Antibody variants against tubulin-specific chaperone A

Our target is an arthropod tubulin-specific chaperone A, a small helical protein that assists in the folding of tubulin. The site we are looking at runs along its helices and mixes charged side chains with hydrophobic ones.

Here is the target: MADARIRQLKIKTGIVKRLTKEKSVYEKEVEVEKERMAKMKDTGKDEHTLKRQEEVIQDTAQMVPHCQKGILAAYNDLKEVLESVPDLAEKEDRACQI

And here is the starting binder, an antibody Fv: VH: QVQLVQSGAEVKKPGSSVKVSCKASGYTFTFYPTSWVRQAPGQGLEYLGYIRPVLDETNYNEKFKGRVTITADKSTSTAYMELSSLRSEDTAVYYCARLEHELGMMTGLDVWGQGTMVTVSS VL: DVVMTQSPLSLPVTLGQPASISCRSSQSLLFKDGNNYLNWFQQRPGQSPRRLIYKAHNRASGVPDRFSGSGSGTDFTLKISRVEAEDVGVYYCMQSFETILTFGQGTKLEIK

The two are predicted to dock like this:
């Protein structure tokens, strides 16, 4: 029972850590792609090119809430496991607070 | 059309290295990990590892510890797998595959490359 | 590592008859979200593998409805309700519960 719970804690902690990092990268990429679009407008790129760039921005921006959903789901599951085995809570609490 | 296209067959000597490429098209390369799987002649499937291009984060099967390197070039939507210190038992077809996921959990390898035969012989 | 064990390894079947392939994992593949992270693949002769089933029960896009997956925890089954000539090949189960994916040994389905 405790071994299965440790397995789940490790997986869920890993998911939270990874998706938190990925979320921040996607947030930065959205800003980079917005800057690229601004330069395209300043240099007079045609409407087809601007529309394609807008699609890139929208697709990348959707990954932020996608990551957040995964973070929340894993965090809630991790919290529930830690409440059932309190001695494990000390080891995993730092991962959850990120 | 979602597609993974791999580089051509290679013949290598023991002790050398091989680098196989995998070019993605029809989807946004950085949204999915790219995995590598091999199959020795007449044998089953064996997982090598993956790369998450967004973070350049890799995870390798411990069996290949120190011999496999997986990289990605985001500008060309291409993943690479390099296997060093080749042995005759590394003779196999090497596949790349797109790793699908939901809420951080992996849901399989939904798109596969055509495979690259790597033959290691003296 | 999670060890995946298939049976049988060789499965001769008469056309039109059902086929059933078993897969057992060394650890539970049931996650707290209620999903089993177990996949089935088909590899036809000379081709790349093709995903048939994901999350134990879900058919991938374009997979005929004669293929179905069942099971939970450590015991899983792939069923083909009526085997057709095009179903010849090797079938693999694979766990995606852990980050290093592992495959079963494969089951060679042949028409007898």
């Amino acid at each position: 029972m405790a071994d299965a719970r440790i397995r789940q804690l490790k997986i869920k902690t890993g998911i939270v850590k990874r998706l938190t990092k990925e979320k921040s990268v996607y947030e930065k990429e959205v800003e980079v792609e917005k800057e690229r679009m601004a330069k395209m407008k300043d240099t007079g790129k045609d409407e087809h090119t601007l529309k394609r760039q807008e699609e890139v921005i929208q697709d990348t921006a959707q990954m932020v809430p996608h990551c957040q959903k995964g973070i929340l789901a894993a965090y809630n599951d991790l919290k529930e496991v830690l409440e059932s085995v309190p001695d494990l809570a000390e080891k995993e609490d730092r991962a959850c607070q990120i | 059309q979602v597609q993974l296209v791999q580089s051509g067959a290679e013949v290598k000597k023991p002790g050398s290295s091989v680098k196989v490429s995998c070019k993605a098209s029809g989807y946004t390369f950085t949204f999915y990990p790219t995995s590598w799987v091999r199959q020795a002649p007449g044998q089953g499937l064996e997982y090598l590892g993956y790369i998450r291009p967004v973070l350049d984060e890799t995870n390798y099967n411990e069996k290949f510890k120190g011999r496999v390197t997986i990289t990605a070039d985001k500008s060309t939507s291409t993943a690479y797998m390099e296997l060093s210190s080749l042995r005759s038992e590394d003779t196999a077809v090497y596949y790349c595959a797109r790793l699908e996921h939901e809420l951080g959990m992996m849901t399989g390898l939904d798109v596969w490359g055509q495979g690259t035969m790597v033959t290691v012989s003296s | 590592d999670v060890v995946m064990t298939q049976s049988p390894l060789s499965l001769p079947v008469t056309l039109g008859q059902p086929a059933s392939i078993s897969c057992r994992s060394s650890q539970s593949l049931l996650f707290k979200d209620g999903n089993n992270y177990l996949n089935w693949f088909q590899q036809r002769p000379g081709q790349s593998p093709r995903r048939l089933i994901y999350k134990a029960h879900n058919r991938a896009s374009g997979v005929p409805d004669r293929f179905s997956g069942s099971g939970s925890g450590t015991d899983f089954t792939l069923k083909i309700s009526r085997v057709e000539a095009e179903d010849v090949g090797v079938y693999y189960c694979m766990q995606s519960f852990e980050t290093i994916l592992t495959f079963g040994q494969g089951t060679k389905l042949e028409i007898k």

Binder residues carry H: for the heavy chain or L: for the light chain, and are numbered sequentially along each. Residues with no prefix belong to the target. All the structures and binding outcomes here are computed, and none is measured. Each trial modifies the best design so far, which we call the template.

Trial 1. Should the binder carry H:Val54 to Phe and L:Gln27 to Tyr, its predicted affinity falls. These changes put aromatic rings into CDR-H2 and CDR-L1. Neither the starting design nor this variant can be placed reliably on the target, so we have no contacts to explain the loss. We keep the starting template.

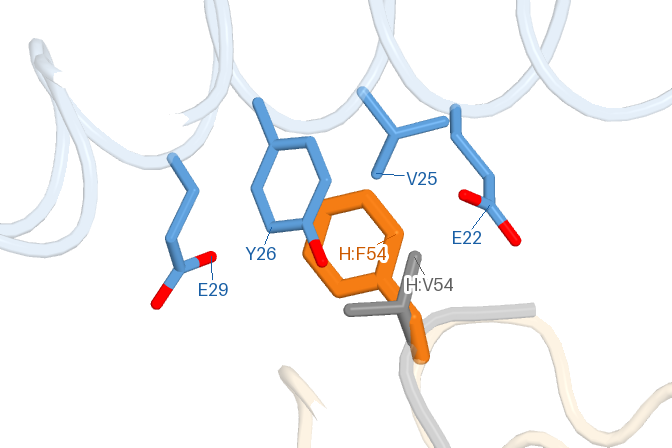
H:Val54 to Phe, with the old side chain gray, the new one orange, and target residues Glu22, Val25, Tyr26 and Glu29 blue. Each close-up shows one of several predicted models, with close polar atoms joined by dashes; the text goes by what most predictions agree on, which may be fewer bonds.

Trial 2. It is through L:Thr99 to Glu that the binder is next modified, and its predicted affinity rises sharply. We now have a well-defined complex, in which the new glutamate in CDR-L3 forms a salt bridge with Arg18. Threonine is short and neutral, whereas glutamate brings both reach and a negative charge, which plausibly helps settle the antibody against this basic part of the helix. This variant becomes the template.

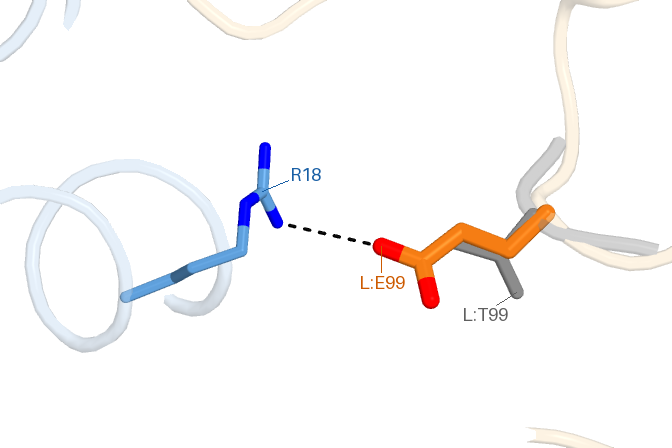
L:Thr99 to Glu, shown with the target's Arg18.

Trial 3. H:Gly104 to Arg is expected to weaken binding greatly. In the template, this CDR-H3 glycine hydrogen bonds to Arg18 through its backbone. With arginine there, the binder has no dependable placement. A long, positive side chain may crowd the loop, and it may also repel Arg18.

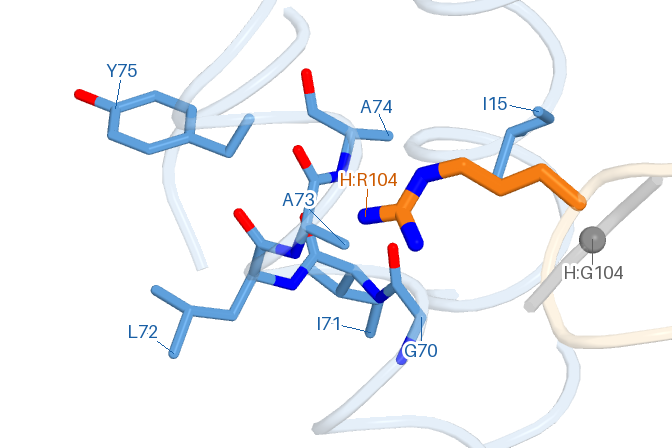
H:Gly104 to Arg, laid onto the template's pose, near target residues including Ile15, Gly70 and Ala73.

Trial 4. After H:Gly104 to Gln, modelled binding of the target deteriorates severely. Again we go from a backbone bond with Arg18 to an uncertain complex. Glutamine is neutral, so charge alone cannot account for both results. More likely the loop needs glycine's small size or its unusual backbone freedom.

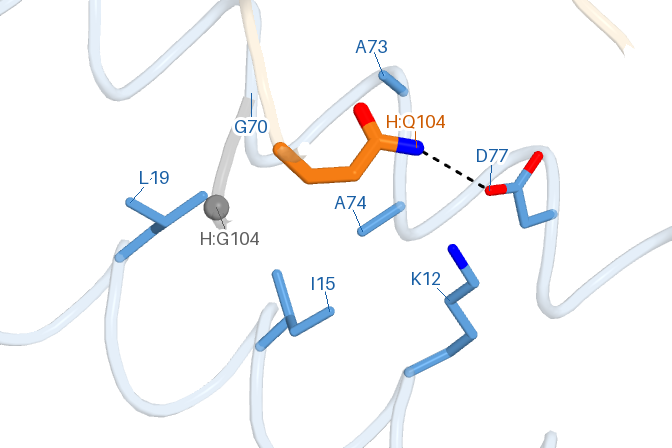
H:Gly104 to Gln among target residues including Ile15, Leu19, Gly70 and Ala73.

Trial 5. The computed effect of L:Lys32 to Ile is binding comparable to the template's. Both versions of this CDR-L1 residue make a backbone hydrogen bond to Gln8 and lie against Lys12. Isoleucine gives up a salt bridge with Glu80 and picks up contact with Asp77. Either that bridge is worth little or the new packing makes up for it. The template keeps its lysine.

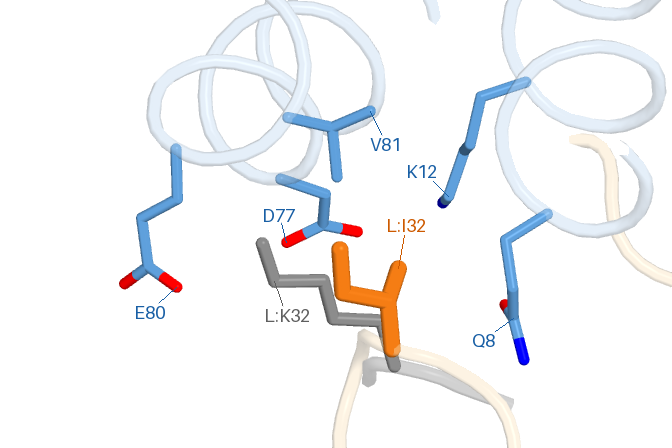
L:Lys32 to Ile, with the target's Gln8, Lys12, Asp77, Glu80 and Val81.

Trial 6. Introducing H:Leu103 to Lys lowers predicted affinity by a wide margin. The leucine, in CDR-H3, rests against Lys69 and Gly70, while the lysine merely grazes Glu35. Over in CDR-H2, H:Leu55 loses its packing with Glu22, and H:Glu57 loses its salt bridge with Lys21. A reasonable reading is that a positive charge is unwelcome beside Lys69, and that the binder shifts once the hydrophobic contact is gone.

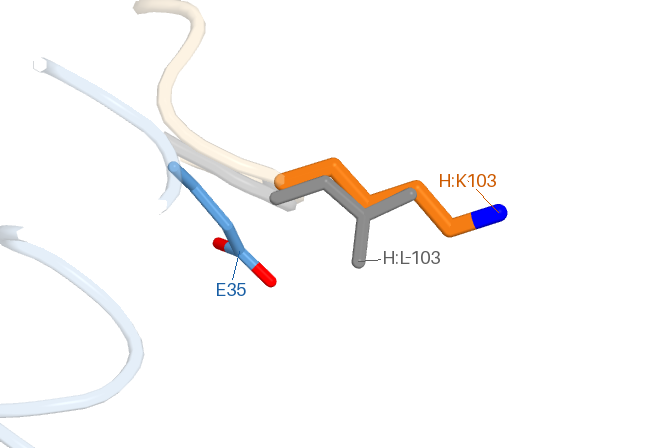
H:Leu103 to Lys, with the old binder laid onto the new pose and the target's Glu35 drawn.

Trial 7. Should the binder carry H:Gly104 to Tyr, its computed affinity drops steeply. We can no longer place it with confidence, or trace the backbone bond to Arg18. A charged, a polar and an aromatic side chain have now fared alike, which points to loop geometry as the likely constraint.

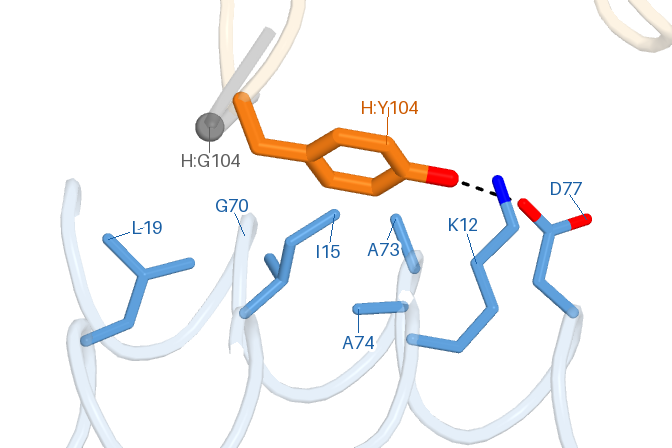
H:Gly104 to Tyr, with target residues including Lys12, Ile15, Ala73 and Asp77.

Trial 8. The binder is modified through H:Val54 to Met, and its predicted affinity falls a long way. Valine nestles against Glu22, Val25 and Tyr26. Methionine keeps the latter two but loses Glu22, and the backbone hydrogen bond from H:Thr30 to Tyr26 disappears as well. Both side chains are hydrophobic, so shape is the probable issue: compact, branched valine may let the neighbouring loops approach more closely.

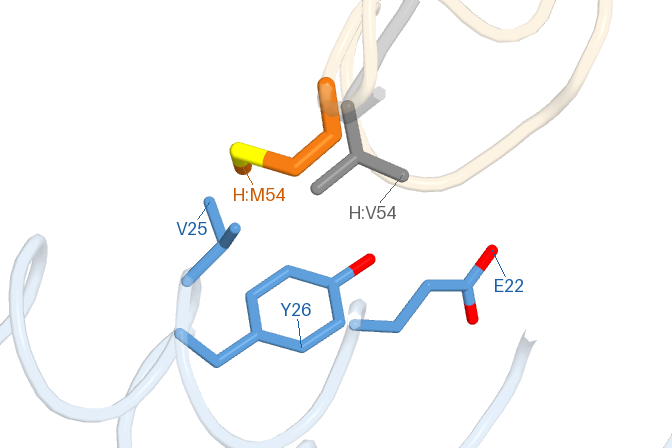
H:Val54 to Met beside the target's Glu22, Val25 and Tyr26.

Trial 9. H:Arg52 to Trp is expected to weaken binding. You might find that surprising, because this CDR-H2 arginine lies against Arg18, bringing two positive charges together. Tryptophan removes that repulsion and touches both Arg18 and Glu22, while H:Leu55 gains contact with Arg18. The contacts do not explain the loss, and the arginine stays.

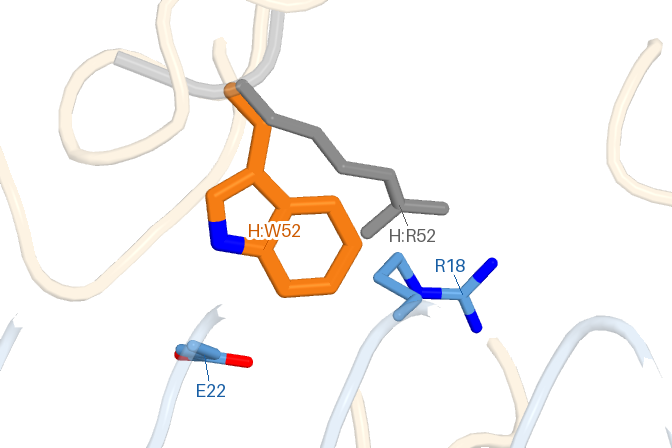
H:Arg52 to Trp, with the target's Arg18 and Glu22.

Trial 10. After H:Arg52 to Lys together with L:Glu98 to Ala, predicted binding deteriorates sharply. In the template, H:Arg52 contacts Arg18, and L:Glu98 in CDR-L3 forms a salt bridge with Arg7. The variant has no trustworthy pose. Lysine preserves the charge at its position and alanine does not, so losing the bridge is a plausible cause, but we cannot separate the two changes.

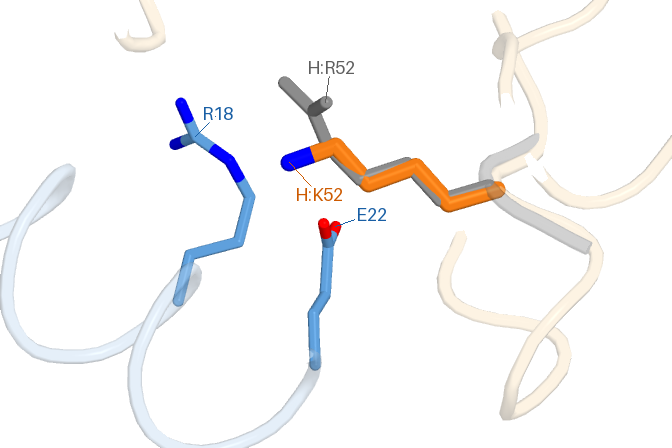
H:Arg52 to Lys, laid onto the template's pose beside the target's Arg18 and Glu22.

Trial 11. The effect of H:Phe31 to His with L:Lys32 to Thr is an improvement in modelled binding. In CDR-H1, histidine covers the same residues as phenylalanine, namely Tyr26, Asp59 and Met63, and nearby H:Thr28 gains a hydrogen bond to Asp59. In the light chain, threonine gives up the Glu80 salt bridge and the backbone bond to Gln8, but sits against Gln8 and Lys12 and hydrogen bonds to Lys12 and Asp77. The new polar contacts may be what helps, though the credit belongs to the pair. Both changes enter the template.

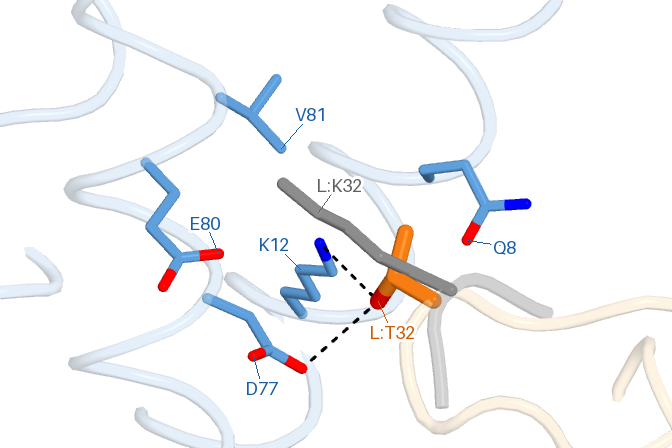
L:Lys32 to Thr, with the target's Gln8, Lys12, Asp77, Glu80 and Val81.

Trial 12. Introducing H:Arg52 to Tyr and L:Gln27 to Trp lowers computed affinity. Tyrosine contacts Arg18 and Glu22 and hydrogen bonds to the latter. Tryptophan trades glutamine's hydrogen bond to Arg7 for packing against Asp3, Ala4 and Arg7. H:Leu55 also gains contact with Arg18 and a backbone bond to Lys21. In CDR-H1, however, H:Thr30 loses its bond to Tyr26, and H:His31 leaves Asp59 and Met63 for Thr60. Those losses may outweigh the gains, although we cannot say which change is responsible. Neither is kept.

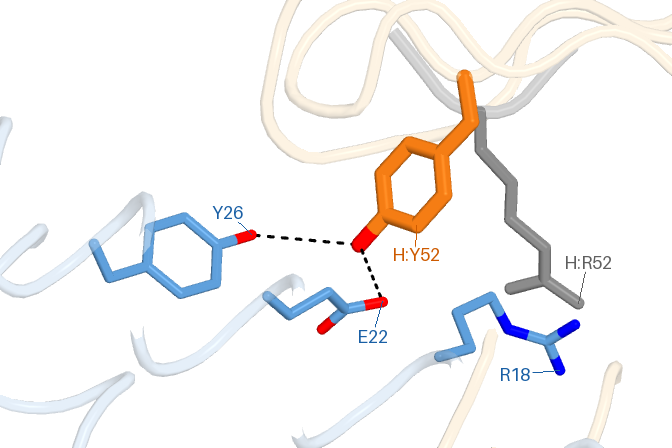
H:Arg52 to Tyr near the target's Arg18, Glu22 and Tyr26.

Trial 13. Should the binder carry H:His101 to Glu, its predicted affinity rises. The histidine, in CDR-H3, only brushes His66, whereas glutamate makes a salt bridge with Arg18. At the same time H:Arg52 gains a salt bridge with Glu22. Notice that the two neighbouring arginines now each have an acidic partner across the interface, which probably eases their closeness. We take this variant as the template.

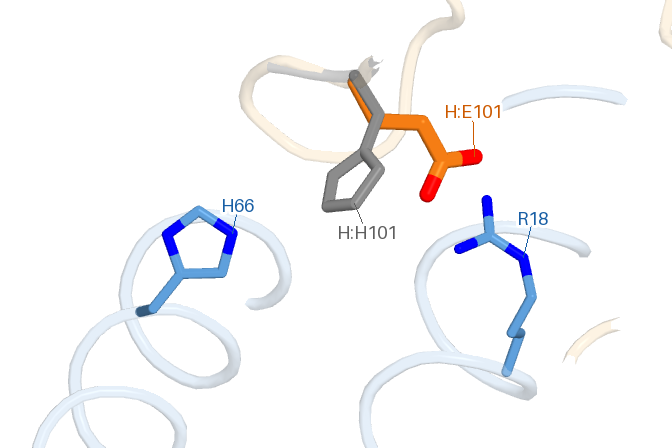
H:His101 to Glu, with the target's Arg18 and His66.

Trial 14. It is through L:Leu30 to His that the binder changes here, and its modelled affinity holds steady. This CDR-L1 position bonds to Gln8 through its backbone both before and after, which would explain why the side chain matters little. The template is unchanged.

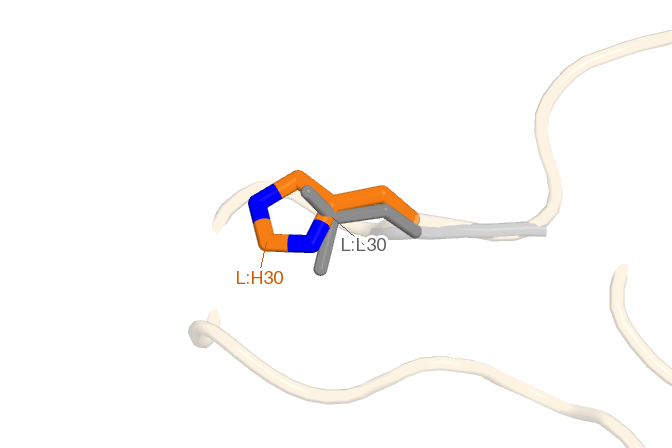
L:Leu30 to His, with no target residue near enough to draw.

Trial 15. H:Gly104 to Arg, now on the current template, is expected to weaken binding severely. This time we can inspect the contacts. Arginine lies against Ile15 and Ala73 and even forms a salt bridge with Asp77. But the backbone bond to Arg18 is gone, and H:Met105 loses its hold on Ile15. Making room for a side chain seems to cost the loop more than a new salt bridge repays.

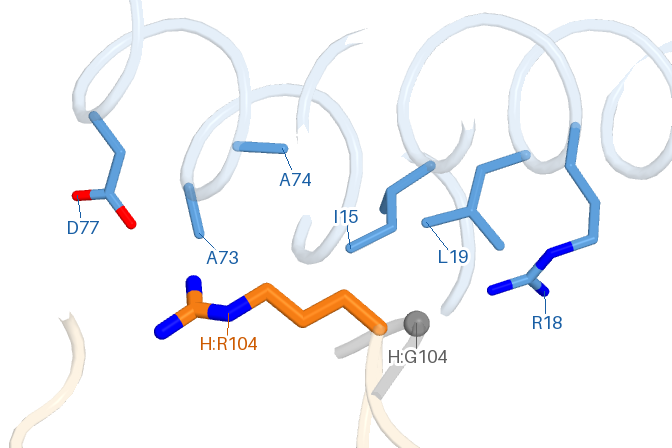
H:Gly104 to Arg, with target residues including Ile15, Arg18, Ala73 and Asp77.

Trial 16. After H:Met105 to Leu, computed binding remains comparable. Either side chain packs against Ile15 from CDR-H3, which suggests that a hydrophobic residue of roughly this size is enough. We keep the methionine.

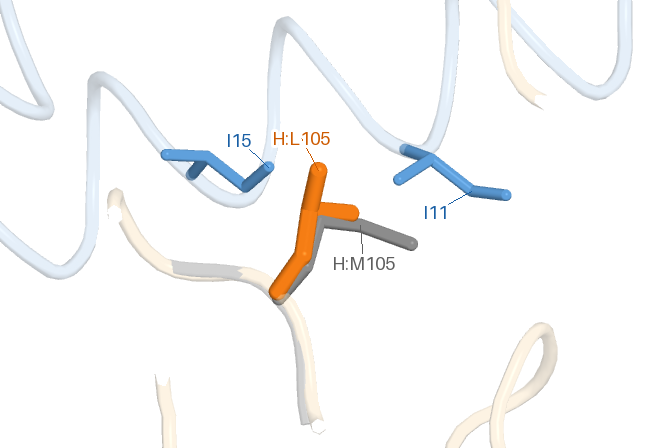
H:Met105 to Leu beside the target's Ile11 and Ile15.

Trial 17. The combined effect of H:His31 to Leu and L:Phe31 to Gln is predicted binding much like the template's. Leucine retains Tyr26, Asp59 and Met63 and adds Thr60. Glutamine, in CDR-L1, retains Gln8 and Lys12 but lets go of Ile11. Elsewhere, H:Met105 picks up Ile11, H:Leu55 reaches Arg18, and H:Lys74 forms a salt bridge with Glu29. Against that, H:Thr30 loses its bond to Tyr26, and L:Thr32 parts from Lys12. Gains and losses appear to cancel, and neither change is carried forward.

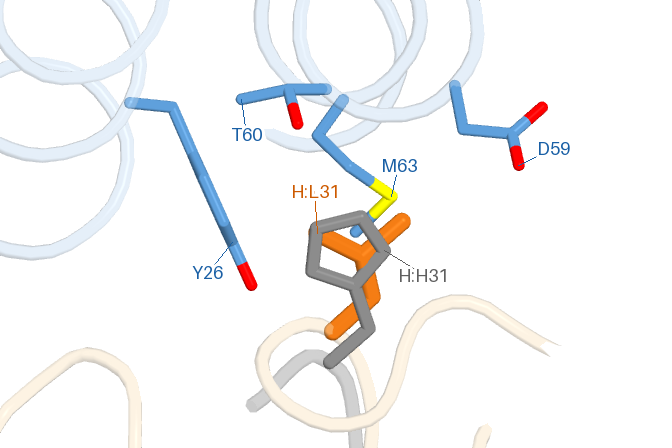
H:His31 to Leu, with the target's Tyr26, Asp59, Thr60 and Met63.

Trial 18. Introducing L:Thr32 to Ile keeps predicted affinity about where it is. The backbone bond to Gln8 survives, as does the packing against Gln8 and Lys12. Isoleucine has no hydroxyl to bond with Lys12, but it reaches Asp77 and Val81, apparently an even exchange. The threonine stays.

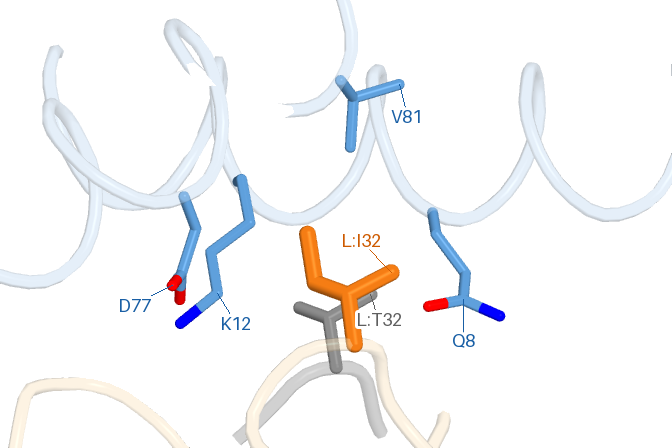
L:Thr32 to Ile, with the target's Gln8, Lys12, Asp77 and Val81.

The best design overall is the one from trial 13, which is predicted to bind far better than the start. It carries L:Thr99 to Glu, H:Phe31 to His, L:Lys32 to Thr and H:His101 to Glu.

Here is its sequence: VH: QVQLVQSGAEVKKPGSSVKVSCKASGYTFTHYPTSWVRQAPGQGLEYLGYIRPVLDETNYNEKFKGRVTITADKSTSTAYMELSSLRSEDTAVYYCARLEEELGMMTGLDVWGQGTMVTVSS VL: DVVMTQSPLSLPVTLGQPASISCRSSQSLLFTDGNNYLNWFQQRPGQSPRRLIYKAHNRASGVPDRFSGSGSGTDFTLKISRVEAEDVGVYYCMQSFEEILTFGQGTKLEIK

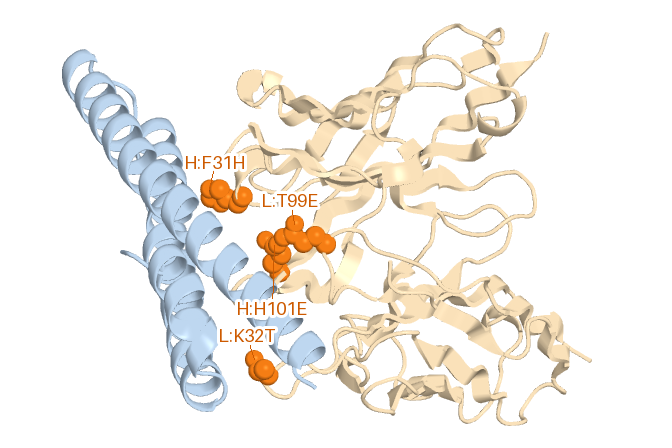
The whole final complex, with the target pale blue, the binder pale orange and the side chains that differ from the start as orange spheres.

So what does this target want from a binder? The predictions favor acidic side chains facing its basic helix: H:Glu101 at Arg18, L:Glu98 at Arg7 and H:Glu57 at Lys21. They strongly favor L:Glu99 too, although its initial bridge to Arg18 is absent from the final model. Around those charges they favor a close fit, with compact H:Val54 against Glu22, Val25 and Tyr26, hydrophobic H:Leu103 against Lys69 and Gly70, and H:Gly104 offering its backbone to Arg18.

There is more freedom elsewhere. Methionine or leucine serves at H:105, and H:31 covers Tyr26, Asp59 and Met63 with a ring or with leucine. CDR-L1 holds Gln8 partly through its backbone and accepts different side chains at L:30 and L:32.

The predictions argue against bulk at H:104, a positive charge at H:103, a longer side chain at H:54 and an aromatic replacement for H:Arg52. Here, a new contact helps little if making it costs the neighbouring residues theirs.